Minibinder variants against a bacterial ester cyclase

The target is a bacterial ester cyclase, or possibly one domain of it: MDNLTEIYLNYLGCLNDKDWRQLADFVSADVIHNGRRLGIDGYREMLIGNYRDIPDLRFEPELLVVQDTYVACRLSFRCTPTGEFLGLPVNGKKIRFAENVFYEFQEGKITEVWSVVDKAAIEKQL

The starting design is a 90-residue minibinder: SDYFGPGDMTAEQVSRELKKIRDRLRAALSSGLSDSQKESLKSDTREIASRAGKSPILQMMFQHLIFMIEQGEKIIAAITVVDRMIKVVN

Here is the predicted structure of the unmutated complex.
Amino acid sequence: MDNLTEIYLNYLGCLNDKDWRQLADFVSADVIHNGRRLGIDGYREMLIGNYRDIPDLRFEPELLVVQDTYVACRLSFRCTPTGEFLGLPVNGKKIRFAENVFYEFQEGKITEVWSVVDKAAIEKQL
Amino acid sequence: SDYFGPGDMTAEQVSRELKKIRDRLRAALSSGLSDSQKESLKSDTREIASRAGKSPILQMMFQHLIFMIEQGEKIIAAITVVDRMIKVVN
């Protein structure tokens, strides 16, 4: 297991433990998400909001590729959004979906994230 | 050569094709992507990917881009993926 693979899996562990204090060990102060400079505070608030909306959220890697400073991952979710999710009336139904996510790391920390959720797959379950 | 079938694109050729994809995505910022635009962009992106060489991370970036185009909702994010792909190729 190369160093960046271990760092990324530890980062997912940090998310699953909701360890918001430790998040700064993995995420750059100036992190950019889908072209927006959220910074670490915005990134943390996004994650806290996700867990508020989906209390049983867990980040589970299905496919992981690491090369140079890049990580690409397909994340698998089985969870229960309590209300609207991505504009869809999920409303407490347990759903299964994937997120494709791509990261750039610098000095062991995430500096940029490109994320897309398979919304069509969720829509078909409703 | 074309006689023996097209070989893989050079890094410069891949970069040029990616810039064309980016221009088409930029052009769709105000109106969004129609279904026909999605299909055309996905087809062209797949063609580039098939000739861009075997780098695992680059091929995953192509799949990521194709998926974003299919969803059609995060065009700005798709553009930033293309920008990074151009950097990775060079």
């Amino acid at each position: 297991m190369d160093n960046l693979t271990e760092i990324y899996l530890n980062y997912l562990g940090c998310l699953n433990d909701k360890d918001w204090r430790q998040l700064a060990d993995f995420v750059s102060a100036d992190v950019i998400h889908n072209g927006r400079r959220l910074g670490i505070d915005g990134y943390r608030e996004m994650l806290i909001g996700n867990y508020r909306d989906i209390p049983d959220l867990r980040f589970e890697p299905e496919l992981l590729v690491v090369q140079d400073t890049y990580v690409a991952c397909r994340l698998s979710f089985r969870c229960t959004p309590t209300g609207e999710f991505l504009g869809l009336p999920v409303n407490g139904k347990k759903i299964r979906f994937a997120e494709n996510v791509f990261y750039e790391f610098q000095e062991g920390k995430i500096t940029e994230v490109w994320s897309v959720v398979d919304k069509a797959a969720i829509e078909k379950q409703l | 050569s074309d006689y023996f079938g097209p070989g893989d694109m050079t890094a410069e050729q891949v970069s040029r094709e990616l810039k064309k994809i980016r221009d088409r995505l930029r052009a769709a910022l105000s109106s969004g992507l129609s279904d026909s635009q999605k299909e055309s962009l996905k087809s062209d992106t797949r063609e580039i990917a098939s000739r861009a060489g075997k780098s695992p991370i680059l091929q995953m970036m192509f799949q990521h881009l194709i998926f974003m185009i299919e969803q059609g909702e995060k065009i700005i994010a798709a553009i930033t993926v293309v920008d990074r792909m151009i950097k990775v190729v060079n």

All structures here are predicted, and every change in binding is computed from them rather than measured.

Candidate 1 makes two replacements in the binder, H to L at position 64 in helix 3 and R to N at position 84 in helix 4. H64 lies against the target's N100, V101 and W114 and hydrogen bonds to the W114 backbone. R84 touches the target's Y70 and W114 and forms salt bridges with E104 and E112. With this pair, the binder is predicted to end up binding far worse. No reliable bound structure emerges, and the loss cannot be assigned to either replacement alone. The starting sequence remains the working design.

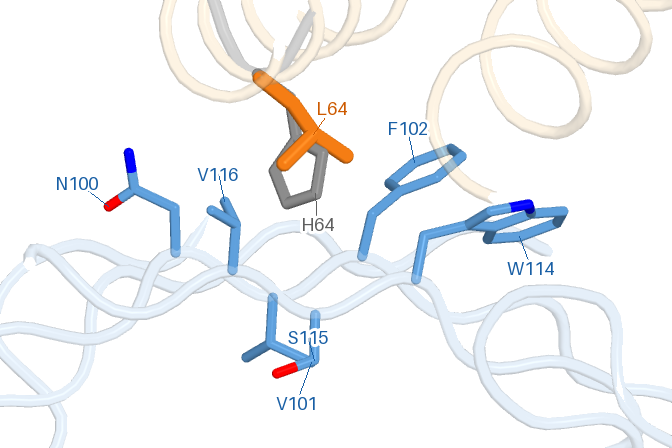
H to L at position 64, overlaid on the earlier pose near target N100, V101 and W114, with the old side chain gray, the new one orange and target residues blue. Each close-up shows one of several predicted models, with close polar atoms joined by dashes; the text counts only contacts that most of the models share.

Candidate 2 changes only R to M at position 84, the residue paired with the target's E104 and E112. In the model, this appears to compromise binding severely, and the binder has no dependable placement. Methionine is long and flexible but uncharged, which suggests that length alone cannot satisfy this acidic patch.

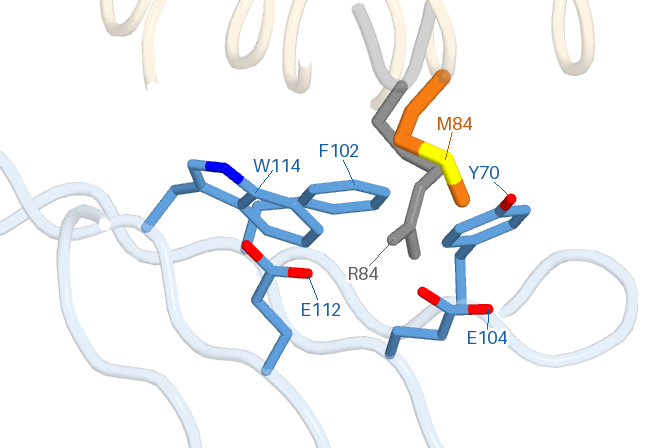
R to M at position 84, with target Y70, E104, E112 and W114.

Candidate 3 replaces H with R at position 64, where the histidine ring meets the target's N100, V101 and W114. The predicted effect is a far looser hold on the target. The new contacts cannot be read with confidence, but a long, charged side chain may be hard to accommodate against this partly nonpolar stretch of strands.

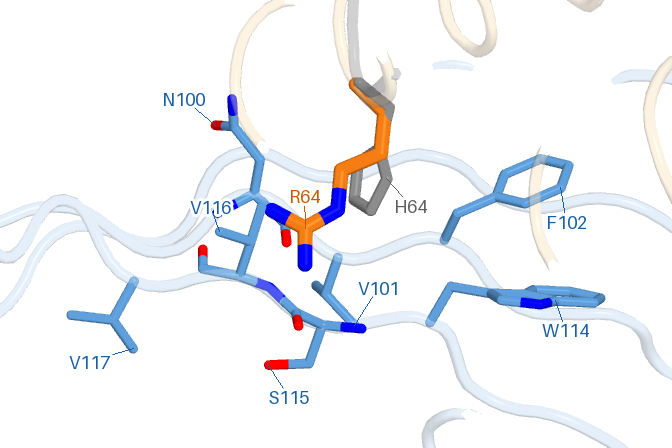
H to R at position 64, overlaid on the earlier pose near target N100, V101, F102 and W114.

Candidate 4 makes R to A at position 84, trimming the side chain that reaches the target's Y70, W114, E104 and E112. The binder is expected to end up binding worse, and its position on the target is uncertain. Alanine and methionine both remove the positive charge, the likely common cause. No contacts are available to explain why alanine costs less.

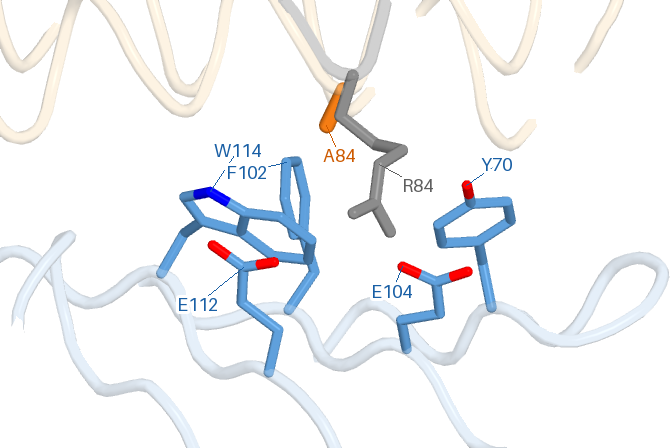
R to A at position 84, with target Y70, E104, E112 and W114.

Candidate 5 combines T to Y at position 80 with R to T at position 84, both in helix 4. T80 hydrogen bonds to the target's W114, one turn from the salt bridges of R84. The combination appears to compromise modelled binding heavily, leaving no trustworthy complex. Losing the arginine could be enough to account for this, so little can be concluded about the tyrosine.

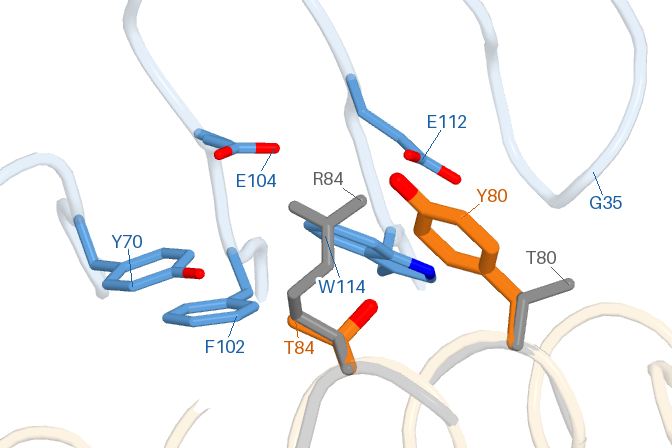
T to Y at position 80 and R to T at position 84, overlaid on the earlier pose near target E104, E112 and W114.

Candidate 6 makes M to L at position 60 and M to Q at position 61, in helix 3. M60 rests on the target's V65 and A72, and M61 on its F102. The computed hold is far looser, with no settled binding arrangement. Branched leucine may fit poorly, or polar glutamine may be a poor partner for the F102 ring; the paired change cannot distinguish these.

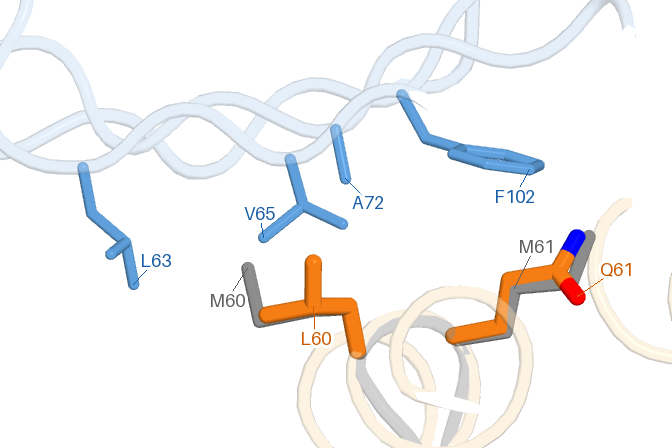
M to L at position 60 and M to Q at position 61, overlaid on the earlier pose near target V65, A72 and F102.

Candidate 7 pairs R to E at position 84 with V to F at position 88. R84 bridges to the target's E104 and E112, while V88, farther along helix 4, touches its Y70. The binder ends up with far worse predicted binding and cannot be placed reliably. Glutamate would probably be repelled by the acidic patch, although the bulkier phenylalanine may also contribute.

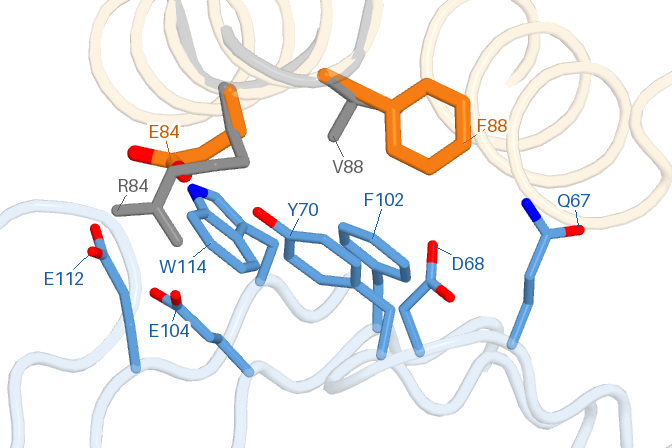
R to E at position 84 and V to F at position 88, overlaid on the earlier pose near target Y70, E104 and E112.

Candidate 8 makes F to Q at position 67 in helix 3 and K to R at position 87 in helix 4. F67 lies against the target's N100, V116 and D118, while K87 has no consistent partner. Together the replacements appear to boost predicted binding greatly, and both enter the working design. The binder's Q67 hydrogen bonds to target N100 and still touches V116, while R87 has no steady contact in this structure. The binder's Q71 gains a hydrogen bond to the target's V117 backbone, and packing shifts around binder I57 and H64. An amide plausibly suits the polar N100 better than a phenyl ring does, though neither replacement is tested alone.

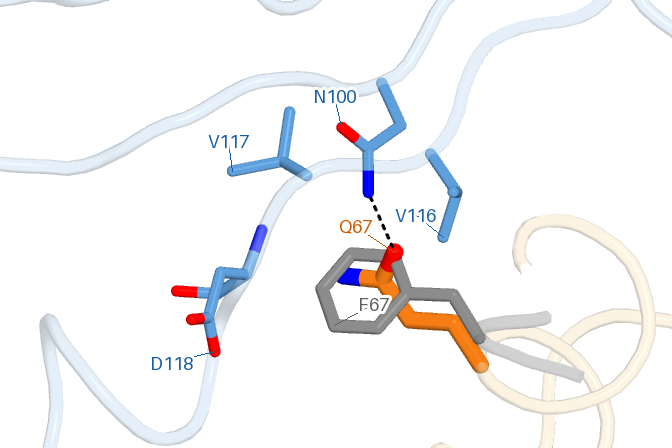
F to Q at position 67, with target N100, V116, V117 and D118.

Candidate 9 makes H to I at position 64. In the working design, this histidine now touches the target's F102, W114, S115 and V116. The modelled hold becomes tighter, and I64 is carried forward. Isoleucine sits against target N100, V101, F102 and V116, while the binder's M60 shifts from target V65 toward L63 and C73. A compact hydrophobic side chain seems to suit this surface better than histidine or arginine. Leucine appeared only alongside the loss of R84, so it offers no clean comparison.

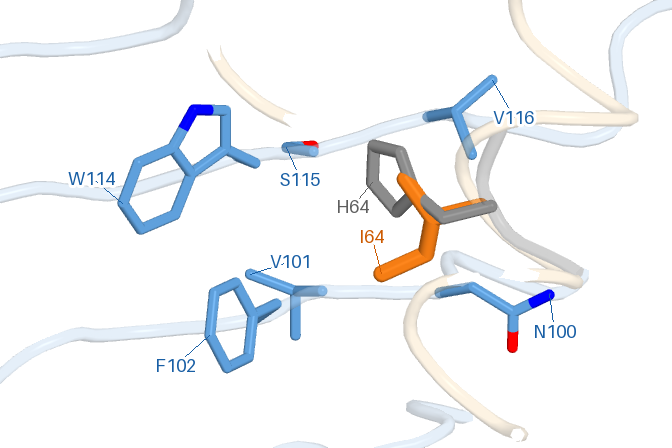
H to I at position 64, with target N100, V101, F102, W114 and V116.

Candidate 10 makes T to R at position 80, replacing the hydroxyl that hydrogen bonds to the target's W114. The binder is predicted to end up binding better, and R80 joins the working design. The arginine lies along W114 and forms a salt bridge with target E112. Elsewhere, binder M68 gains contact with target W114 and binder K74 with target N34, while binder S55 loses its hydrogen bond to target Q67. The likely advantage is that arginine can both cover the aromatic ring and reach the neighboring carboxylate.

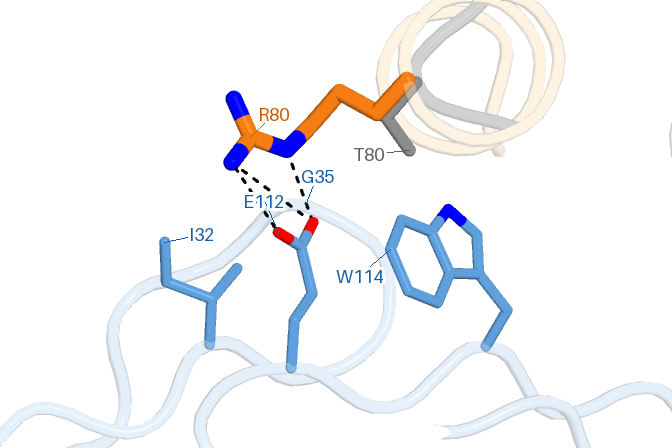
T to R at position 80, with target I32, G35, E112 and W114.

Candidate 11 makes Q to W at position 67, where glutamine hydrogen bonds to the target's N100 and touches V116. By the calculation, this appears to compromise binding badly. Tryptophan spreads over target N100, V116, V117 and D118, but the hydrogen bond is gone. Taken with the earlier phenylalanine, this suggests that the site prefers a modest polar group to a broad aromatic surface.

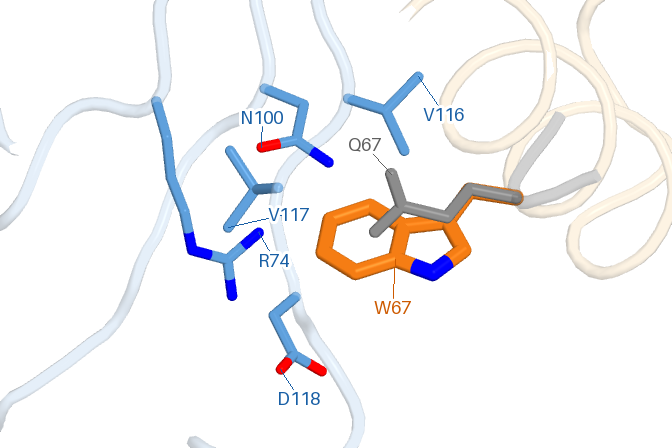
Q to W at position 67, with target R74, N100, V116, V117 and D118.

Candidate 12 combines M to S at position 60 with V to M at position 81. M60 covers the target's L63, V65, A72 and C73, and V81 in helix 4 meets its F102 and W114. The predicted hold is neither tighter nor looser, and neither replacement is kept. Serine only grazes V65 and A72, while M81 retains the partners of valine. Either the packing at position 60 is dispensable here, or the larger residue at 81 makes up for it.

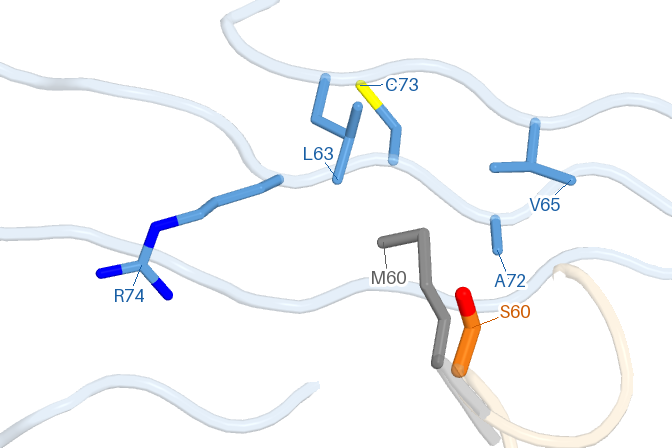
M to S at position 60, with target L63, V65, A72 and C73.

Candidate 13 makes I to V at position 64, shortening the side chain that meets the target's N100, V101 and F102. The binder is expected to end up binding about as well as before, so I64 stays. Valine loses V101 but keeps N100 and F102, and binder M61 and R84 pick up target Y70. It probably preserves enough of the branched, nonpolar shape to serve the same role.

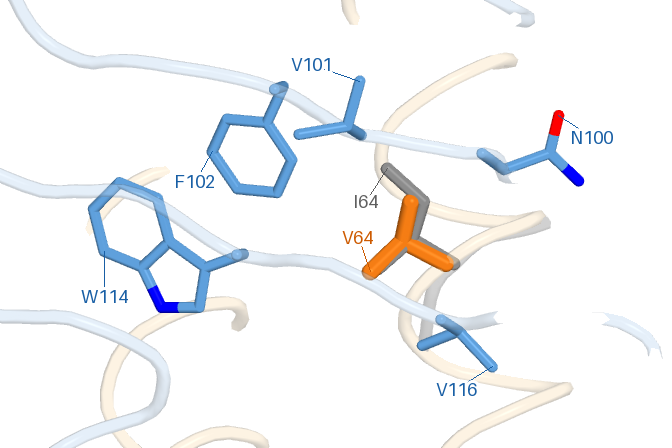
I to V at position 64, with target N100, V101 and F102.

Candidate 14 makes R to L at position 80, where arginine pairs with the target's E112 and leans on W114. This appears to compromise computed binding sharply. Leucine still touches W114 but cannot form the salt bridge, and the backbone of binder A77 loses its hydrogen bond to that tryptophan. Since threonine and leucine both fall short of arginine, charge and reach probably matter more here than nonpolar contact alone.

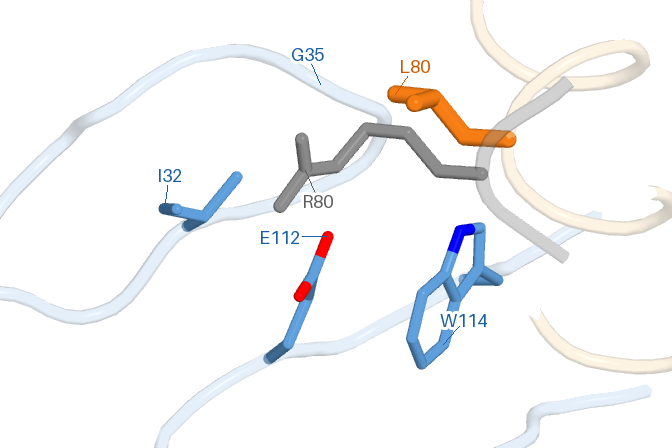
R to L at position 80, with target I32, G35, E112 and W114.

Candidate 15 makes A to K at position 77 in helix 4. The alanine sits against N34 in a target loop, and its backbone hydrogen bonds to target W114. The predicted effect is a much looser hold. Lysine still touches N34, but the backbone hydrogen bond disappears, as do the contacts of binder M68 with W114 and binder K74 with N34. New hydrogen bonds elsewhere evidently do not compensate. The long, charged side chain may push the helix away from a close fit.

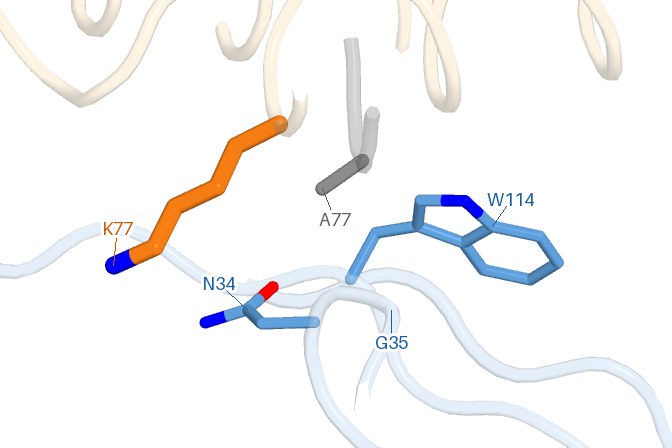
A to K at position 77, with target N34, G35 and W114.

Candidate 16 makes A to G at position 77, removing the methyl group that touches the target's N34. In the model, the binder ends up binding about as well as before, and A77 is retained. Glycine gives up N34 but keeps the backbone hydrogen bond to target W114, and binder I76 now meets target G35. Small size and a close backbone approach seem more important than the methyl group itself.

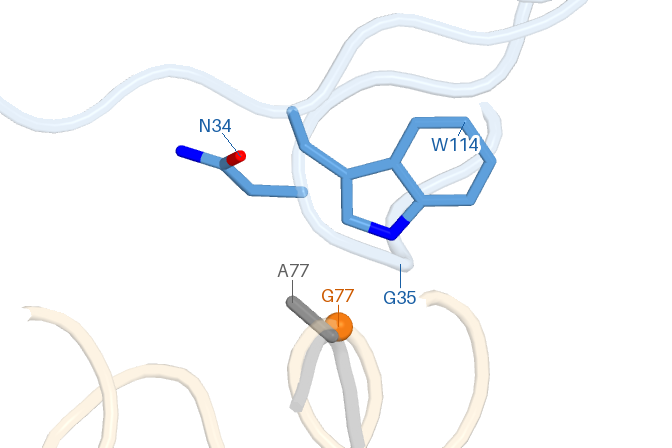
A to G at position 77, with target N34, G35 and W114.

Candidate 17 makes K to Y at position 74, in the loop between helices 3 and 4, where lysine touches the target's N34. The replacement appears to be neutral for predicted binding and is not carried forward. Tyrosine makes the same contact, which suggests that this loop position does not depend on a positive charge.

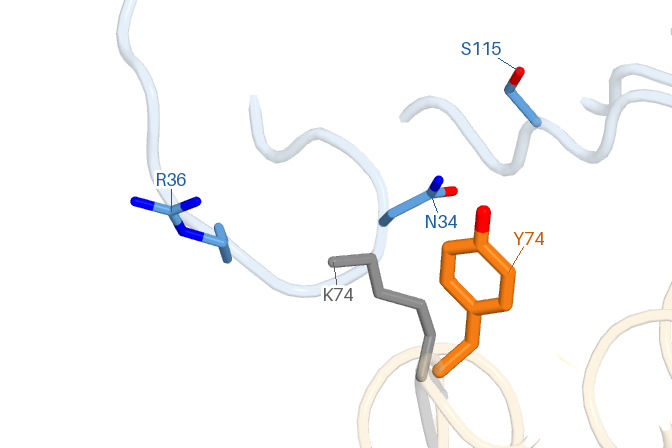
K to Y at position 74, with target N34, R36 and S115.

The best design overall is candidate 10, which is predicted to bind far better than the start. It carries H to I at position 64, F to Q at position 67, T to R at position 80 and K to R at position 87.

Its sequence is: SDYFGPGDMTAEQVSRELKKIRDRLRAALSSGLSDSQKESLKSDTREIASRAGKSPILQMMFQILIQMIEQGEKIIAAIRVVDRMIRVVN

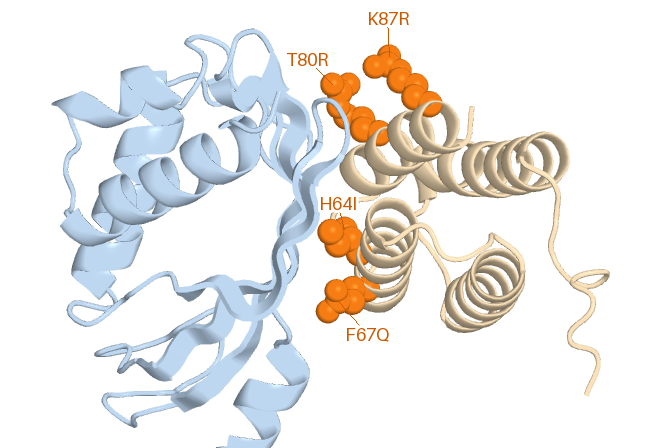
The whole final complex, with the target pale blue, the binder pale orange and the side chains that differ from the start as orange spheres.

Against this target, the predictions favor a binder that lays two helices across the strands around F102 and W114 and brings positive charge to E104 and E112. On helix 4, that means arginine at positions 80 and 84, each combining a salt bridge with packing against target W114. The binder's R87 also reaches target E104 in the final model, although its own contribution is untested. Position 77 is best kept small, as alanine or glycine, so that its backbone can approach W114.

On helix 3, the predictions favor isoleucine or valine at position 64, against target N100 and F102, and glutamine at 67 for a hydrogen bond to N100. Methionines at 60 and 61 are a reasonable default, though serine at 60 is tolerated alongside methionine at 81, and loop position 74 accepts lysine or tyrosine. The choices to avoid are removing the charge at 80 or 84, arginine at 64, a bulky aromatic at 67, lysine at 77, and leucine at 60 combined with glutamine at 61.